Engineer: What is the target?

Analyst: A haem-NO-binding protein from Paracoccus homiensis, possibly just one domain of it. The binder is a nanobody. All structures and changes in binding here are computed, not measured.

Engineer: The target sequence is: MHRLVQRAIEEFIIANYGSDVWTKVATASRHRMTSDDETHGQKVMHAASGELRKPYVEMWEDLGAWLARLEPMRRLLRFSGRDFKDFLQNIVDLPDYTRMVVPDLKMPGMTVVTEDEVLRILVRRRDPEWIHAIAGVVRVMADDYGALGLIWVEPDGIAVQVSDDCFAEARDFHLGAGILREGLA

The starting nanobody, numbered sequentially along its chain, is: QVQLVESGGGVVQPGRSLRLSCAASGSISNLIVMGWYRQAPGKQRELVASILSAPGRTNYADSVKGRFTISRDNSKNTMYLQMNSLKPEDTAVYYCYALKLIGPGAPLVDFEDYWGQGTQVTVSS

The two are predicted to dock like this:
Amino acid sequence: MHRLVQRAIEEFIIANYGSDVWTKVATASRHRMTSDDETHGQKVMHAASGELRKPYVEMWEDLGAWLARLEPMRRLLRFSGRDFKDFLQNIVDLPDYTRMVVPDLKMPGMTVVTEDEVLRILVRRRDPEWIHAIAGVVRVMADDYGALGLIWVEPDGIAVQVSDDCFAEARDFHLGAGILREGLA
Amino acid sequence: QVQLVESGGGVVQPGRSLRLSCAASGSISNLIVMGWYRQAPGKQRELVASILSAPGRTNYADSVKGRFTISRDNSKNTMYLQMNSLKPEDTAVYYCYALKLIGPGAPLVDFEDYWGQGTQVTVSS
């Protein structure tokens, strides 16, 4: 379980910043003296933040976005809604999806409220790592569904204002014999 | 290994109903998505309906929404597609589909697709 998340973060850093950056981050994270309540992933992302001179929370948002772009994850996420508005309303189910895939990963509960045409995803416990990772997922899924609008982070969650004039072409979701296409592309 | 076997296809008149079944067998743990695709002659295969195992969320193509209903009976490991108010444009080969969680993979987890052999649905007067 924890090794799966550790591998995902390693692959993310290599894919986005290169093997040289990963080597430095791995070394720095082993020497990091922090409180006992930090996870290995938090230690790695703090080290990456320092090495890249990027805000810590942006590292988590980029990770969420990167995961949502991976074809297996993109495929699963698209099954949660017919369009982007349905996806947002159904995001409360994301902890259930997460438990199907990664049983021991504790994703916080969420609620969705809409006021004055702004949909807010309220994240329980207000963990900034989770809020920013989910924001990264939401940004990618907006692009994947072809939705136009504004997405921003608030202290307790993610706010979304979707334009009724969404005209970006949605990415192709319906793959036939996808293994052959995946192997050739 | 998962085997998916469709049944319930046939020839019907417009406005009538059919119920498709898909029985799953083999290594059927962790089928996290099941669904129905269809392929009409000369067209690409398209998603008709899908259902997630938790919490049972369903999705439908716009062309069938309100007419078709997907459901799943976990005790029988069988998925159904109730097709009401059938139209000639619903004529196609209907394929059962399943997405199985295999386990750890790069970078996070890995999935496998499974397809049935298809069942013909023909709607004609």

Where does it sit?

Analyst: On a mostly helical surface, where the target's hydrophobic L4, L76, F79, M100 and V101 lie among charged residues such as R75 and D93. The binder's CDR1 and CDR2 cover the region around F79 and M100, while CDR3 reaches toward L4.

Engineer: Take A54->V + P104->G + P107->F. In CDR2, A54 touches target M100. In CDR3, P104 grazes target L4, and P107 rests on E11, W66 and L70. Describe the change in predicted affinity.

Analyst: Predicted affinity falls. V54 adds target D96, but G104 has no steady contact, and F107 lies against target R7, A8 and E11, away from W66 and L70. Binder F111 also loses target V101. CDR3 may be seated less well, though no single replacement can be blamed.

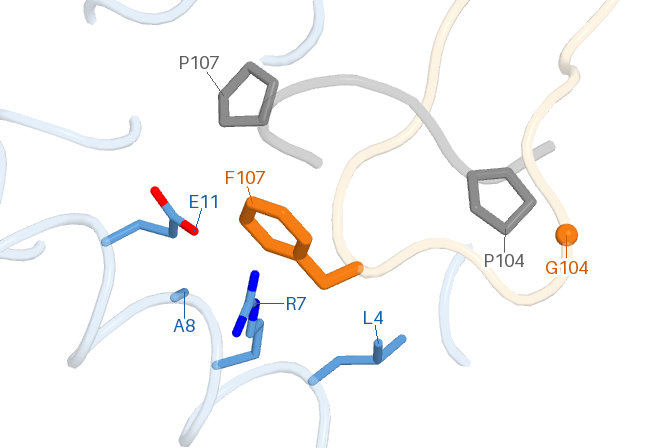
P107->F and P104->G near target L4, R7, A8 and E11, with the old binder laid onto the new pose, old side chains gray, new ones orange and target residues blue. The close-ups each come from a single predicted structure, whose polar contacts are dashed; the discussion ignores those that don't recur across predictions.

Engineer: Does Y97->R + P104->L + L108->E improve binding? All are in CDR3: binder Y97 contacts target F79, P104 grazes L4, and L108 sits against L4 and V102.

Analyst: No, it makes predicted binding far worse, and no reliable pose emerges. Two charges replace side chains that met hydrophobic partners, which probably makes them costly to bury.

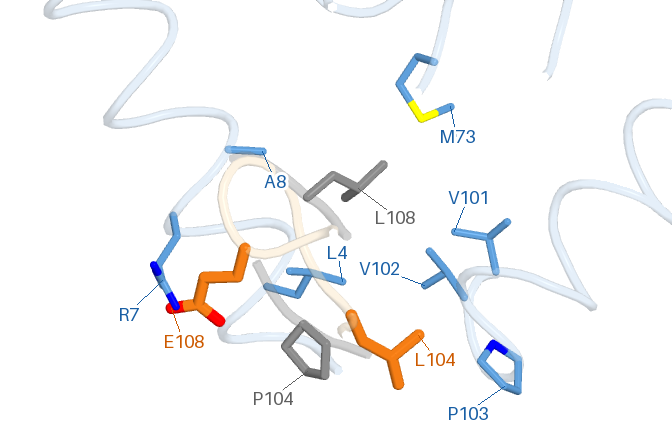
L108->E and P104->L laid onto the earlier pose, near target L4, R7, A8, V101 and V102.

Engineer: Binder L52, in CDR2, lies against target F79 and Y97. Does the L52->S variant retain less affinity than the baseline?

Analyst: Yes, it is predicted to retain less, and its placement becomes uncertain. A small, polar serine probably cannot cover two aromatic rings as leucine does.

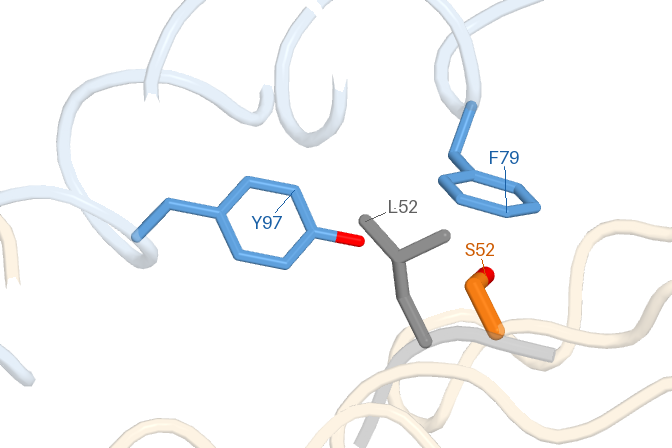
L52->S beside target F79 and Y97.

Engineer: How does S50->T + D113->L change affinity? S50, in CDR2, touches target F79, and D113, in CDR3, forms a salt bridge with target R75.

Analyst: It probably lowers it sharply, and the prediction gives no dependable pose. Leucine cannot keep the salt bridge, and threonine's extra methyl may crowd F79. Either could be responsible.

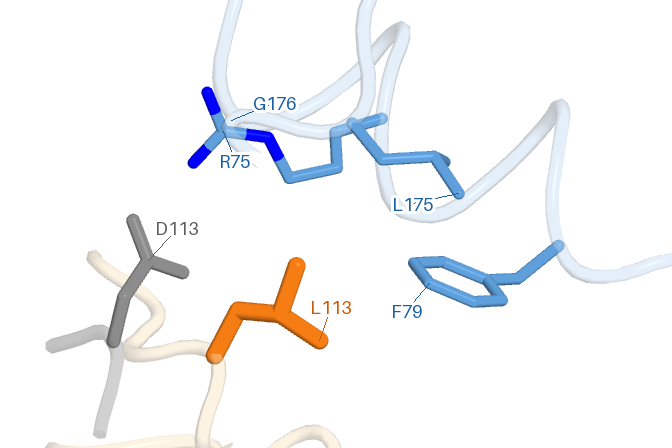
D113->L with target R75, F79 and L175.

Engineer: Consider S53->D + L99->R + V109->I. S53, in CDR2, brushes target M100. In CDR3, L99 lightly touches target R75 and F79, and V109 contacts V101. What happens to predicted affinity?

Analyst: It falls steeply, with no trustworthy pose to inspect. Plausibly, R99 is repelled by target R75, or D53 puts a charge against a hydrophobic surface.

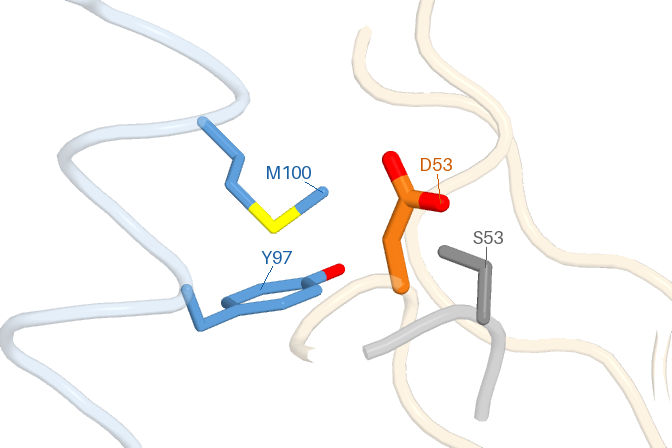
S53->D near target Y97 and M100.

Engineer: In CDR2, R57 hydrogen-bonds to target N90 and forms a salt bridge with D93, while N59 bonds to the backbone of target F79 and touches G81. V109 still meets target V101. Does R57->E + N59->K + V109->I improve binding?

Analyst: No, predicted binding is worse, and the pose is unresolved. Reversing the charge beside D93 or disturbing the backbone bond could matter, but the three replacements cannot be separated.

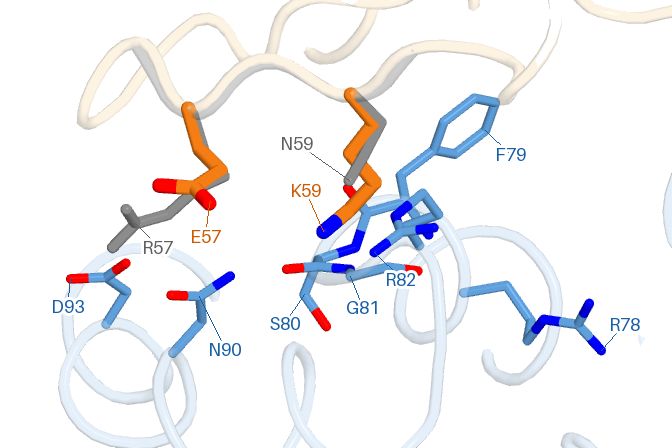
N59->K and R57->E laid onto the earlier pose, near target F79, G81, N90 and D93.

Engineer: Now pair that charge reversal with a replacement at CDR3's L101, which only skims target M100 and V101. Does R57->E + L101->F retain less affinity than the baseline?

Analyst: No, it is predicted to retain about the same. E57 keeps the bond to target N90 but faces the like-charged D93. F101 settles against target V101, and the CDR3 backbone gains hydrogen bonds to target R7, while P107 and V109 lose contacts. Either the salt bridge is dispensable or the gains offset its loss.

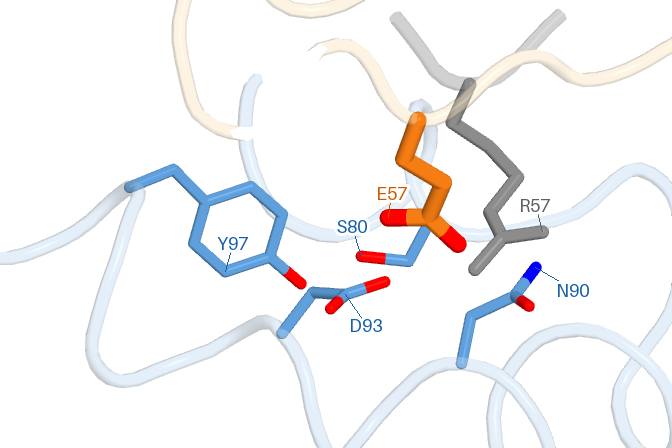
R57->E with target S80, N90, D93 and Y97.

Engineer: How does L108->F + V109->T change affinity? These CDR3 neighbors cover target L4 and V102, and V101, respectively.

Analyst: It probably lowers it, and the modelled placement is unreliable. The ring may be too bulky, or threonine's hydroxyl may suit the hydrophobic patch poorly.

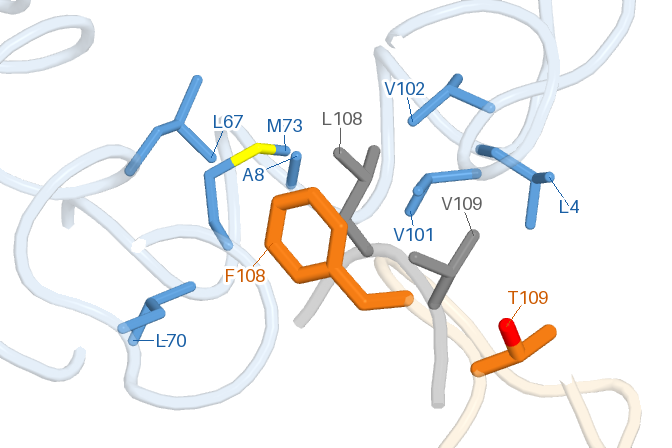
L108->F and V109->T among target L4, A8, L70, V101 and V102.

Engineer: Describe the change in predicted affinity from P107->K alone. That CDR3 proline rests on target E11, W66 and L70.

Analyst: Predicted affinity rises, and this becomes the baseline. K107 gives up those contacts, but its backbone hydrogen-bonds to target R7, as do those of G105 and A106. P104 also closes onto target L4. The lysine forms no salt bridge, so the gain may come from a reshaped loop. Similar R7 bonds appeared with R57->E + L101->F for no net gain, so they do not guarantee one.

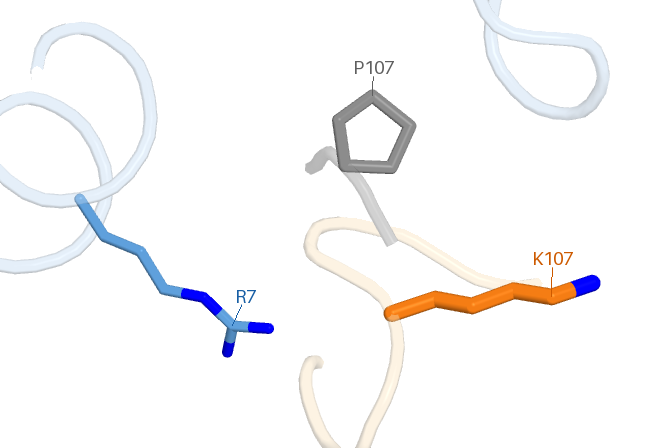
P107->K with target R7, the old binder laid onto the new pose.

Engineer: Does I32->L + A54->P + L99->F improve binding? I32, in CDR1, contacts target L76 and M100, A54 touches M100, and L99 barely reaches R75 and F79.

Analyst: Yes, in the prediction, and all three join the baseline. L32 adds target Y97, P54 adds D96, and F99 lies against R75 and L76. Binder L101 and V109 also reach target P72. Fuller nonpolar packing is the likely reason, though the credit belongs to the group.

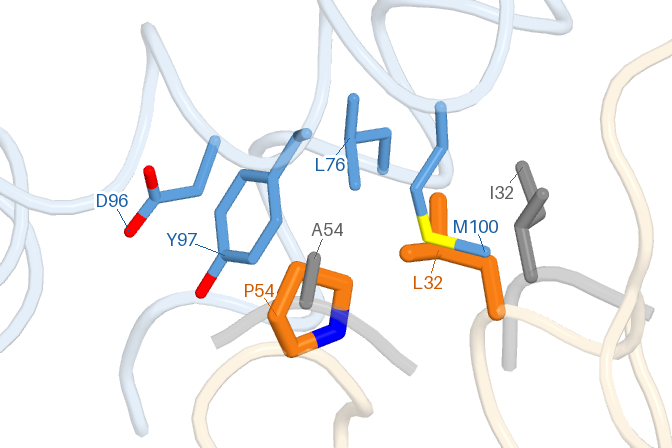
I32->L and A54->P against target L76, D96, Y97 and M100.

Engineer: G105, in CDR3, bonds through its backbone to target R7. Does G105->L retain less affinity than the baseline?

Analyst: Yes, it is predicted to retain far less. L105 makes no lasting contact, the bond is gone, and binder L108 loses target L4. Glycine allows backbone angles that leucine disfavors, and this turn may depend on them.

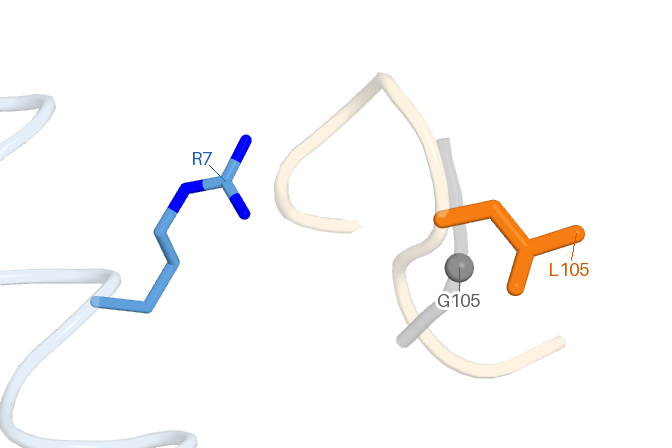
G105->L near target R7.

Engineer: How does N30->M + P104->V + L108->Y change affinity? N30, in CDR1, grazes target M100. P104 contacts target L4, and L108 now nestles among L4, R7, A8 and W66.

Analyst: It probably lowers it greatly. M30 engages target M100 and Y108 spreads to E11 and L70, but V104 loses L4. Farther away, binder L32 loses target L76 and L52 loses F79. Added bulk at the edge may pull the binder off its central contacts.

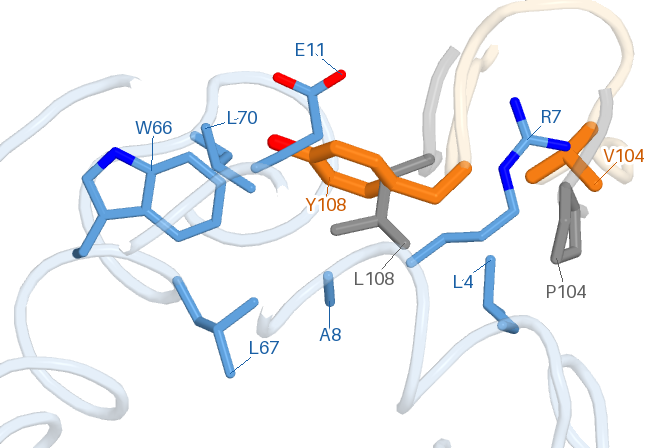
L108->Y and P104->V with target L4, R7, A8, E11, W66 and L70.

Engineer: Binder F99 lies against target R75 and L76. Describe the change in predicted affinity from F99->Y.

Analyst: Predicted affinity holds steady, so the baseline keeps phenylalanine. Y99 retains both contacts, adds target F79 and hydrogen-bonds to the backbone of P72. That bond may only repay the cost of taking the hydroxyl out of water.

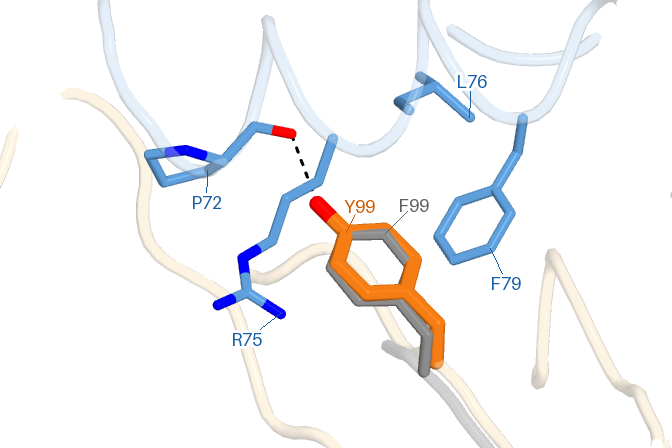
F99->Y with target P72, R75, L76 and F79.

Engineer: Does D113->E, at the binder's salt bridge with target R75, improve binding?

Analyst: No, it is predicted to be roughly neutral, and aspartate stays. E113 keeps the bridge, suggesting that charge matters more than length here. Elsewhere, the binder gains a backbone bond to target R82 and loses contacts with L175.

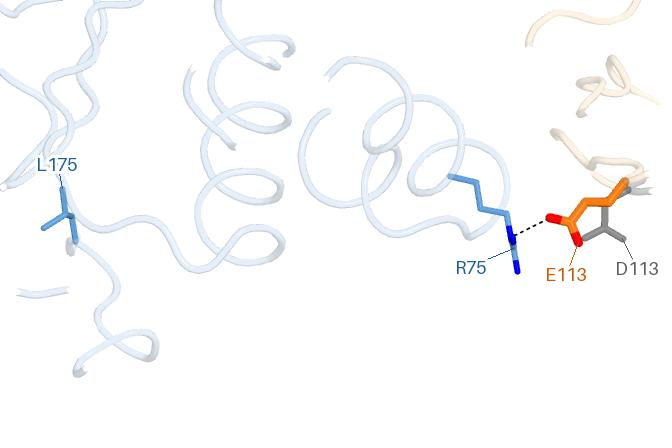
D113->E with target R75 and L175.

Engineer: P55, in CDR2, touches target D93, and G103, in CDR3, scarcely reaches target V101. Does P55->T + G103->I retain less affinity than the baseline?

Analyst: No, it is predicted to hold more, and both replacements are kept. T55 contacts target D93, D96 and Y97 and hydrogen-bonds to that tyrosine. I103 covers target L4 and V101. Together they seem to outweigh P104 leaving L4 and A106 losing its bond to R7, though their separate shares are unknown.

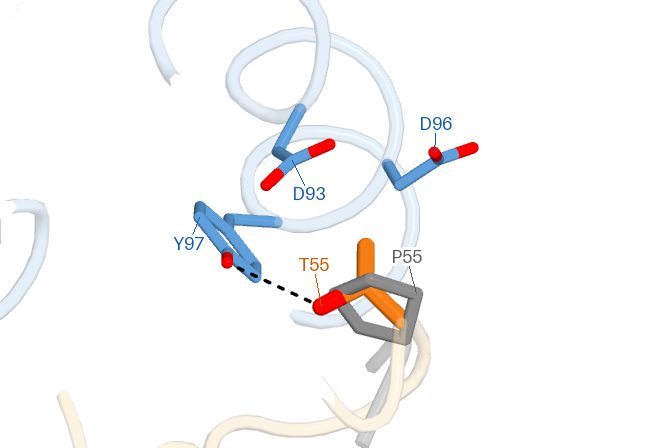
P55->T with target D93, D96 and Y97.

Engineer: Which design is best overall?

Analyst: That one, carrying I32->L + A54->P + P55->T + L99->F + G103->I + P107->K. It is predicted to bind far better than the start, with a confidently modelled interface.

Its sequence is: QVQLVESGGGVVQPGRSLRLSCAASGSISNLLVMGWYRQAPGKQRELVASILSPTGRTNYADSVKGRFTISRDNSKNTMYLQMNSLKPEDTAVYYCYAFKLIIPGAKLVDFEDYWGQGTQVTVSS

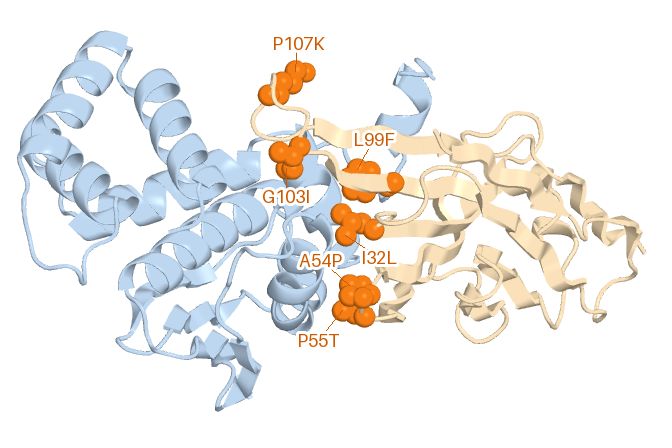
The final complex, with the target pale blue, the binder pale orange and side chains that differ from the start as orange spheres.

Engineer: What does this target want from a binder?

Analyst: The predictions favor broad hydrophobic cover. Binder L32, V33, L52 and Y97, with an aromatic ring at 99, cover the patch formed by target L76, F79, Y97 and M100. Aliphatic side chains at 103 and 108 meet target L4, while L101, V109 and F111 gather around target P72.

Around that core, they favor an acid at 113 for target R75, a small hydrogen-bonding residue at 55 for target Y97, and N59 against the backbone of F79. Glycine at 105 and lysine in place of proline at 107 appear to suit the turn beside target R7. Position 57 looks more tolerant.

The clearest things to avoid are serine at 52 and leucine at 105. Charges on the hydrophobic patches, rings at 108 and removal of the acid at 113 also accompany weaker predicted binding, though only in combination with other replacements.